The target is the SUKH-3 immunity protein of a toxin-antitoxin system from Actinomycetes.

Target sequence: MTTQDPRADVEGLLALPFPQEQEREGDRTSGPGYHVRVLRASRDFWDDPDAEVVEAAEAEIGAAFRGLAEALTARWGEPEQVDLTPYLHDEPFEPPLAEPSDQREPRGQDPVPEPIDLLCMLSSTMLLWRRPDEGRWVCLAVGQHDREFPIELLAAVGEAPIPRGPAS

Starting nanobody, numbered sequentially along the chain: EVQLVESGGGLVQPGGSLTLSCAASGSTSNIAILAWYRQAPGKKRELVAGINVLLLAMYMDSVKGRFTISRDNAKNSVYLQMNSLRAEDTAVYYCAAQVKVRSGVYLYWGQGTLVTVSS

The predicted pose of the binder on its target:
Amino acid sequence: MTTQDPRADVEGLLALPFPQEQEREGDRTSGPGYHVRVLRASRDFWDDPDAEVVEAAEAEIGAAFRGLAEALTARWGEPEQVDLTPYLHDEPFEPPLAEPSDQREPRGQDPVPEPIDLLCMLSSTMLLWRRPDEGRWVCLAVGQHDREFPIELLAAVGEAPIPRGPAS
Amino acid sequence: EVQLVESGGGLVQPGGSLTLSCAASGSTSNIAILAWYRQAPGKKRELVAGINVLLLAMYMDSVKGRFTISRDNAKNSVYLQMNSLRAEDTAVYYCAAQVKVRSGVYLYWGQGTLVTVSS
Repeated sequence: MTTQDPRADVEGLLALPFPQEQEREGDRTSGPGYHVRVLRASRDFWDDPDAEVVEAAEAEIGAAFRGLAEALTARWGEPEQVDLTPYLHDEPFEPPLAEPSDQREPRGQDPVPEPIDLLCMLSSTMLLWRRPDEGRWVCLAVGQHDREFPIELLAAVGEAPIPRGPAS
Repeated sequence: EVQLVESGGGLVQPGGSLTLSCAASGSTSNIAILAWYRQAPGKKRELVAGINVLLLAMYMDSVKGRFTISRDNAKNSVYLQMNSLRAEDTAVYYCAAQVKVRSGVYLYWGQGTLVTVSS
């Protein structure tokens, strides 16, 4: 049953089996070991509106985020706050440097599992609840791809361990 | 560095259709948005459509309902299906990739492909 209740949407996402390949169904993107859903989105800002319009949209999505976070905290306890910025890759490809004296070392960091690799491109922080009985974790985030795009309230479910970032 | 190669432009009559394609290569793992821009003679380049890694799409108002953007993350490719073309859609269309990394956000461009809508 489709609902407008964001808490029920998160619980449904937590219960949903993971597919074997990436797929999208409506506002949900899923793949091996993860789901990501857009629970709510603001208007877009294509027309470059005044700052007050943007701020009102930010406040609306922020209020929805806080209300849902409070409801989930009441059910599942205090979340962890996770900084997603460290999971971004260091730099775009650079020209090969001369390596006159040693082997080329592997670049950067351990592979970032989904959905963290997706989420770090959308948001700088998330709230995380671990659900050990389900073998999963659930998160909420607010994200925006660029100034012209809607501000989005995101929920995600994953099962892979979340790697520690370079600085915590 | 990301390299972008567009294809699919050409001459079409009003009401016709075209599909633009763009393939990204190089350091593609960090592409957050793939987009199409266009620039008509004497006008500023404008964003036509964009699509993110979650396959959520956005369109400028004048193309909504006529254009469809799609993205194949495995191939690092983006497509623009253009239907019900009008003379005002005549422009050079550019593929763009927004790359988000720890140091910032970078925008890479293709060379452009010309779309001409004329009787």

All structures and outcomes described here are computed predictions that have not been checked by measurement.

For Met58Asp, in the binder's CDR2, the model expects binding to rise. Methionine lies against the target's Asp44, Trp46, Glu148 and Phe149. Aspartate keeps both aromatic contacts and adds a hydrogen bond to Trp46, which may outweigh the cost of placing a negative charge near Asp44. Binder Arg102 also gains contact with target Leu88. This variant becomes the working design.

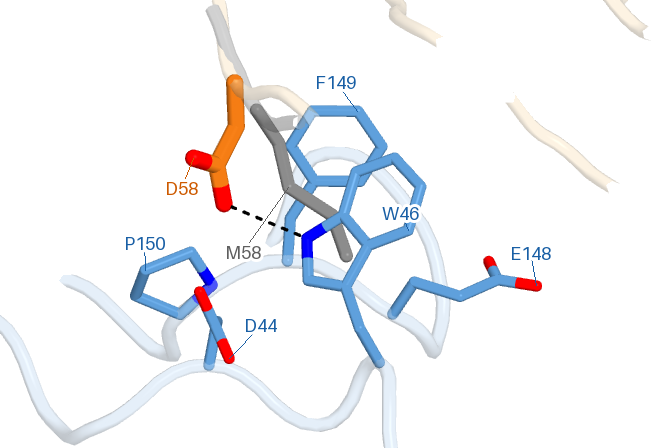
Met58Asp near target Asp44, Trp46 and Phe149, with the old side chain gray, the new one orange and target residues blue. In every panel, a dashed line is a polar contact in that particular model; the text goes by what most predictions agree on, which may be fewer bonds.

The Ala32Arg + Asp58His variant's predicted affinity falls below that of the working design. In CDR1, arginine keeps alanine's contact with target Met121 and hydrogen-bonds to the backbone of Met121 and His145. Histidine, however, retains only target Phe149, and binder Lys64 loses its salt bridge to target Asp44. These losses plausibly dominate, though either substitution could be responsible. Neither is kept.

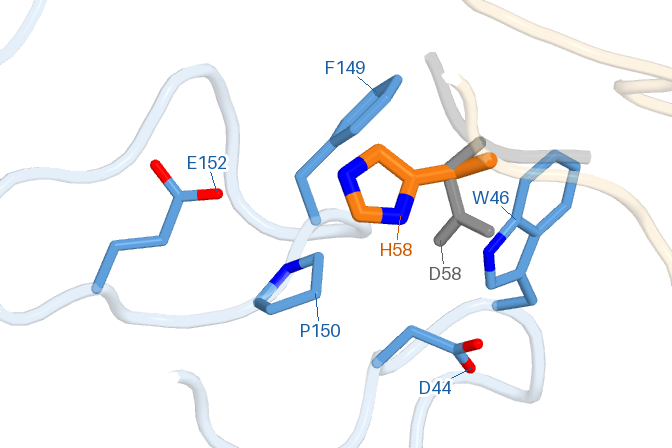
Asp58His near target Asp44, Trp46 and Phe149.

What Leu55Glu + Leu56Arg does is boost predicted binding. Both CDR2 leucines rest against target Arg24 without answering its charge. Glu55 keeps that contact and adds a salt bridge, while Arg56 pairs with the target's Asp27 and Glu152 and lies against Val38. Matching the charges of this mixed patch is the likely benefit, and both substitutions enter the working design.

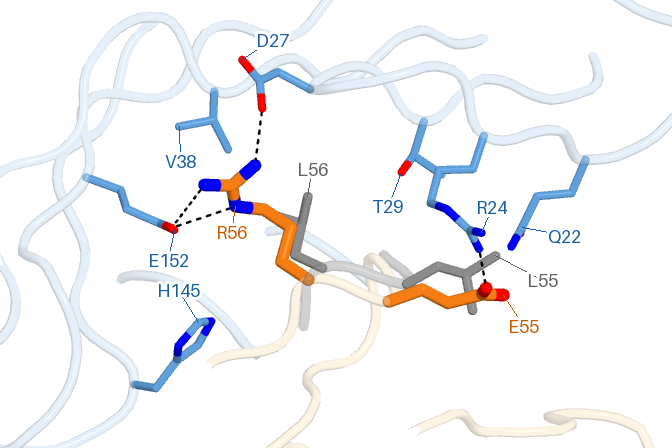
Leu55Glu + Leu56Arg with target Arg24, Asp27, Val38 and Glu152.

The Tyr106Asp + Tyr108Ser variant should, by the model, bind about as well as the working design. Both CDR3 tyrosines only graze target Pro92, so there seems little to lose. Asp106 approaches the similarly charged target Glu91 at no evident cost, and Ser108 finds no lasting partner. The tyrosines stay.

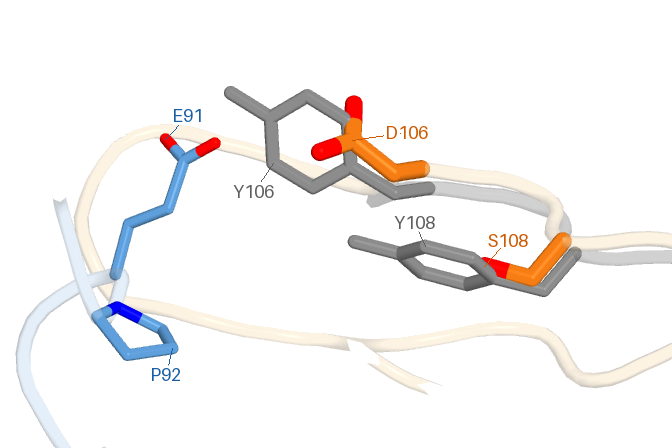
Tyr106Asp + Tyr108Ser with target Glu91 and Pro92.

Once Asn30Gly is made, the binder is expected to grip about as tightly as the working design does. Asparagine, in CDR1, leans on target His89, whereas glycine merely brushes His89 and Met121. Binder Arg102 also stops packing against target Asp90. These contacts appear to contribute little, and the substitution is not carried forward.

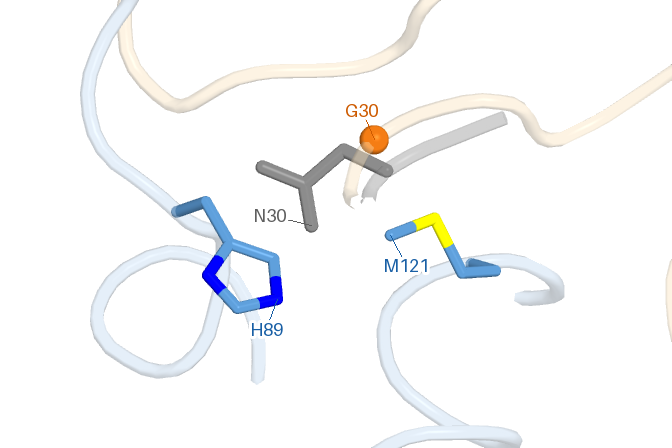
Asn30Gly beside target His89 and Met121.

The binder is altered by Glu55Gly, and its modelled grip loosens. Glycine can hydrogen-bond to target Arg24 through its backbone, but it has no side chain to replace the glutamate's packing and salt bridge. This suggests that Glu55 contributes in its own right, although a more flexible loop may add to the penalty. Glutamate is retained.

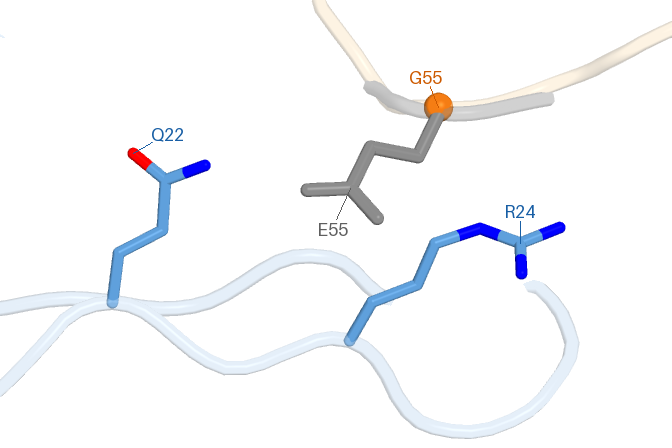
Glu55Gly beside target Gln22 and Arg24.

For Gly50Tyr, the model expects binding to fall sharply. This CDR2 glycine makes only glancing contact with target Phe149. The tyrosine variant cannot be placed reliably on the target, so its contacts are unknown. One reasonable inference is that a large ring has no room here: a residue can matter for the space it leaves. Gly50 stays.

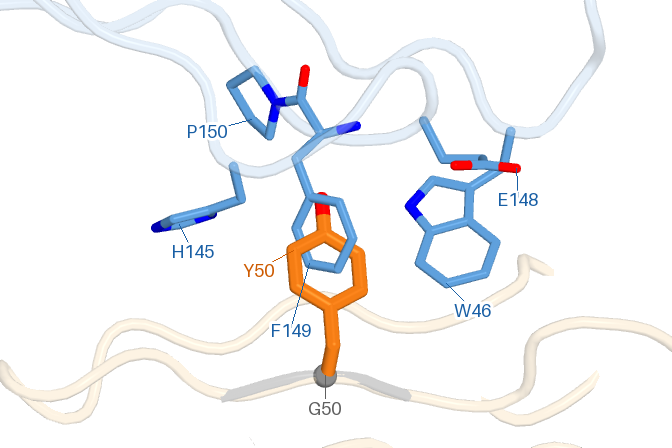
Gly50Tyr, laid onto the working design's pose, near target Trp46, His145 and Phe149.

The Asn52Ile + Val53Met variant's computed affinity decreases greatly. Isoleucine still touches target His145 but cannot form asparagine's hydrogen bond to it. Valine fits against the helical target residues Leu118, Met121 and Leu122, of which methionine keeps only Met121. Although binder Ile33 gains target Asp146, binder Leu54 loses target Val36 and Leu122, and binder Arg56 loses its bridge to target Asp27. The pair seems to unseat CDR2, with neither substitution singled out, and is discarded.

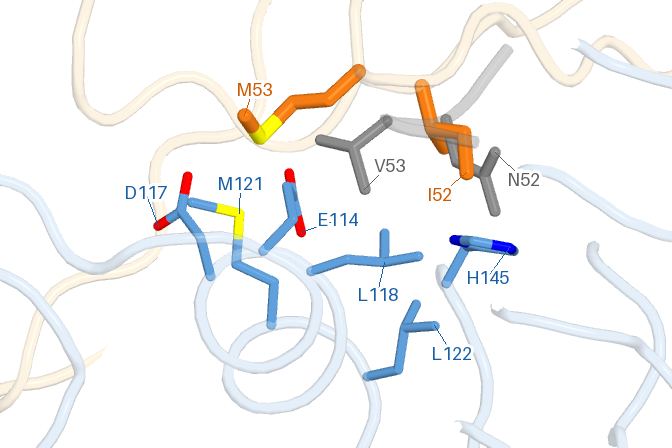
Asn52Ile + Val53Met with target Leu118, Met121, Leu122 and His145.

The effect of Ile33Leu is to strengthen predicted binding. Isoleucine, in CDR1, contacts target His145, while leucine reaches both His145 and Phe149. The two side chains are equal in size, so the gain probably comes from shape, with leucine's more distant branch better placed to meet the aromatic ring. Leu33 joins the working design.

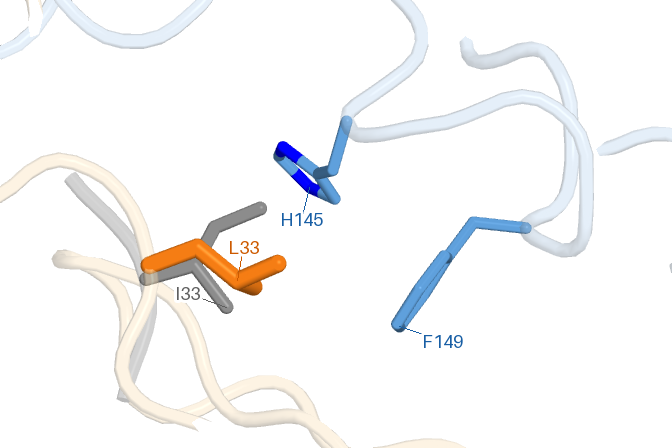
Ile33Leu beside target His145 and Phe149.

The Tyr108Asn variant is expected to bind about as well as the new working design. Neither side chain stays in contact with the target, consistent with a position outside the binding surface. This step leaves the working design unchanged.

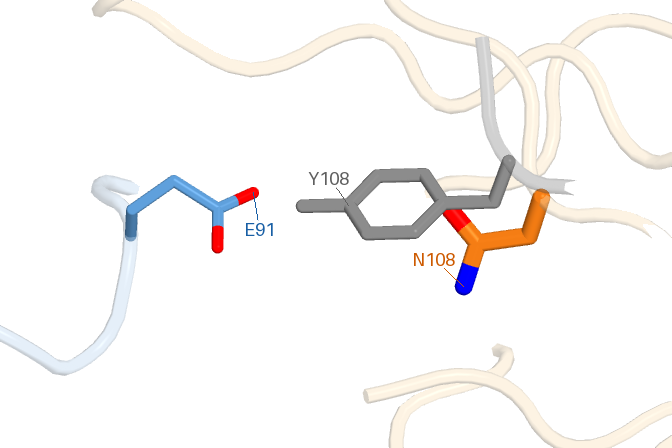
Tyr108Asn with target Glu91.

With Ile31Phe in place, the binder is predicted to hold the target about as tightly as before. Isoleucine only skims target Met121, and phenylalanine makes no persistent contact, so the added hydrophobic surface apparently goes unused. Binder Val101 gains target Pro92 without clear benefit. Ile31 is kept.

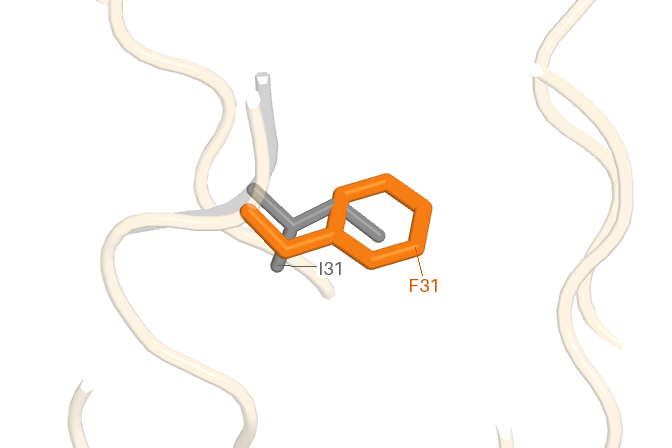
Ile31Phe, with no target residue close enough to be drawn.

The binder is altered by Leu54Gln, which greatly loosens its predicted grip. Leucine sits among the target's strand residues Thr29 and Val36 and its helical Leu118 and Leu122. No dependable bound arrangement emerges for the glutamine variant. A polar amide would probably have to shed water in this largely nonpolar site and get little in return. Leu54 remains.

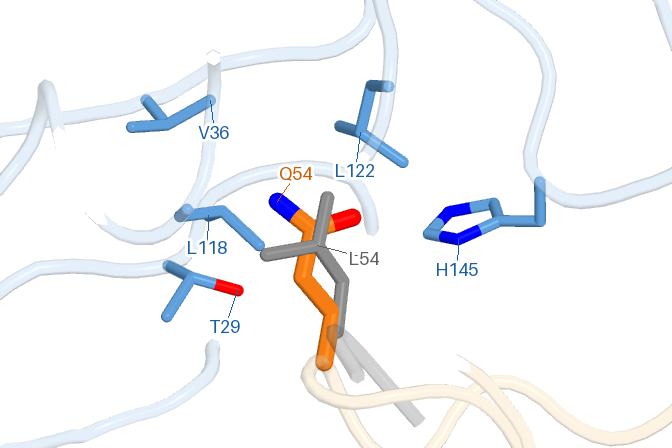
Leu54Gln among target Thr29, Val36, Leu118 and Leu122.

For Asn30Tyr, the model expects binding to hold roughly level. Tyrosine preserves the contact with target His89 and extends to target Pro92, which binder Ser27 now touches too. Together with the glycine result, this suggests that position 30 is fairly indifferent to size. The substitution is not adopted.

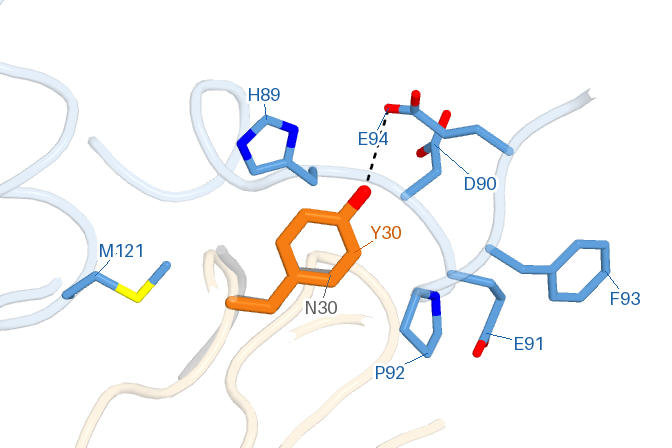
Asn30Tyr near target His89 and Pro92.

The Arg56Lys + Asp58Phe variant's predicted affinity is roughly maintained. Lysine keeps the salt bridge to target Glu152 but gives up Asp27 and Val38. Phenylalanine loses the hydrogen bond to target Trp46, removes the like charge near Asp44, and lies against Trp46, His145, Phe149 and Pro150. A backbone hydrogen bond to Trp46 passes from binder Tyr59 to binder Leu47. Gains and losses may cancel, and the working design keeps Arg56 and Asp58.

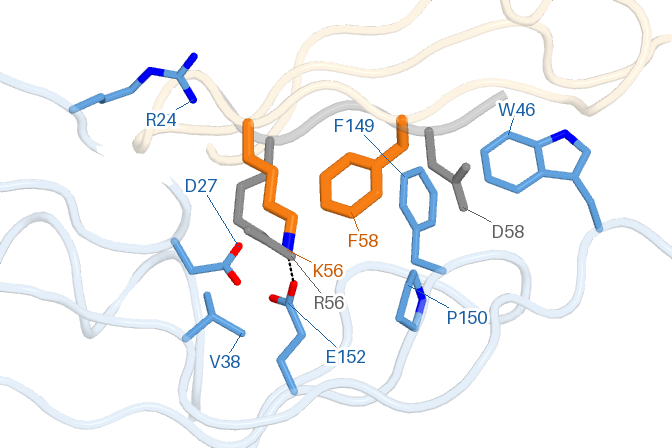
Arg56Lys + Asp58Phe with target Asp27, Trp46, Phe149 and Glu152.

What Ile31Trp + Leu33Asp does is severely reduce modelled binding. Tryptophan reaches the target's His89, Pro92 and Met121, while aspartate hydrogen-bonds to target His145 but loses Phe149. Among other shifts, binder Ala32 and Glu55 stop packing against target Met121 and Arg24, respectively. A charge in leucine's aromatic surroundings may be costly, or the bulky tryptophan may displace its neighbours; this step cannot separate the two. Both are dropped.

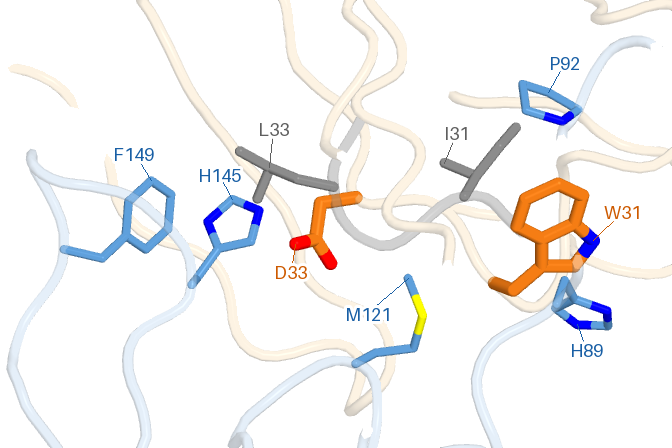
Ile31Trp + Leu33Asp with target His89, Pro92, Met121, His145 and Phe149.

The Val53Lys + Lys100Ile variant should, by prediction, bind less tightly than the working design. Lys53 trades valine's nonpolar contacts for salt bridges to target Glu114 and Asp117 and a backbone hydrogen bond to target Gln22. In CDR3, Ile100 keeps target Met121 but loses Leu88 and the hydrogen bond to the Cys120 backbone. Binder Leu54 also parts from target Leu122. The new polar contacts apparently fail to repay the combined losses, and the pair is set aside.

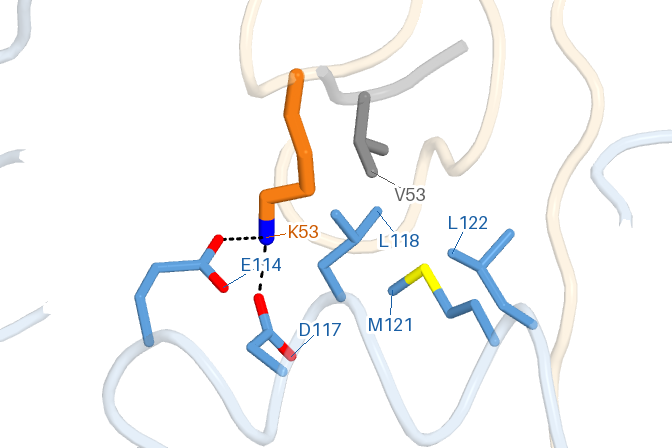
Val53Lys near target Glu114, Asp117, Leu118, Met121 and Leu122.

Once Asn30His + Leu54Thr is made, the binder is expected to grip far more loosely than the working design does. Histidine adds a hydrogen bond to target His89. Threonine keeps target Thr29 and Leu118, bonding to the former through its backbone, but no longer reaches Val36 or Leu122. Binder Lys100 also loses its bond to target Cys120. Since position 30 tolerates both glycine and tyrosine, an underfilled site at 54 is the likelier cause. Neither substitution is kept.

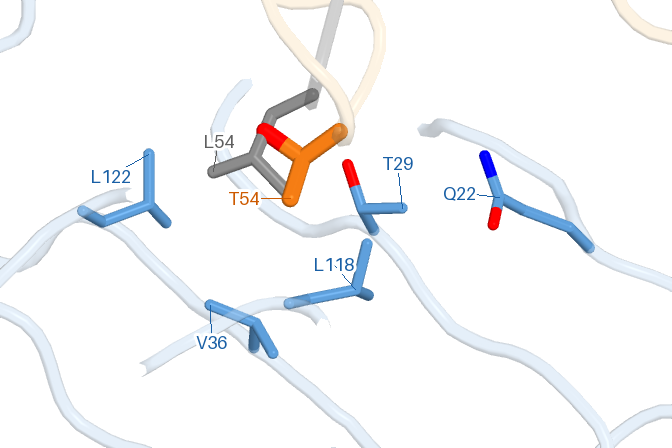
Leu54Thr among target Thr29, Val36, Leu118 and Leu122.

The best design of the series carries Ile33Leu + Leu55Glu + Leu56Arg + Met58Asp. It is predicted to bind far better than the starting nanobody, and its interface is modelled with confidence.

Final sequence: EVQLVESGGGLVQPGGSLTLSCAASGSTSNIALLAWYRQAPGKKRELVAGINVLERADYMDSVKGRFTISRDNAKNSVYLQMNSLRAEDTAVYYCAAQVKVRSGVYLYWGQGTLVTVSS

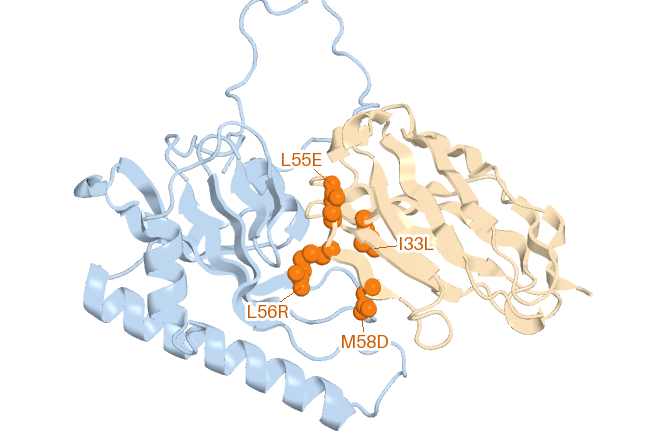
The final complex, with the target pale blue, the binder pale orange and the side chains that differ from the start as orange spheres.

The predictions favor a binder built around a closely fitting CDR2. Leu54 fills the site formed by target Thr29, Val36, Leu118 and Leu122, with the compact Val53 alongside. Charges work best where they are matched: an acid at 55 for target Arg24, and a base at 56 for target Glu152 and Asp27. Around target His145 and Phe149, the favored arrangement is leucine at 33, a hydrogen-bonding asparagine at 52 and glycine at 50. At 58, aspartate bonded to target Trp46 is preferred to methionine, though phenylalanine is tolerated together with Lys56.

In CDR3, Lys100 bonds to the backbone of target Cys120, and Arg102 engages the target from Thr85 to Asp90, although neither is tested alone. Binder positions 30, 106 and 108 appear to offer little leverage. The predictions argue against bulk at 50, a polar or shorter side chain at 54 and removal of the acid at 55. On the weaker evidence of paired substitutions, they also discourage an acid at 33 and long side chains at 53, even where these bring new polar contacts.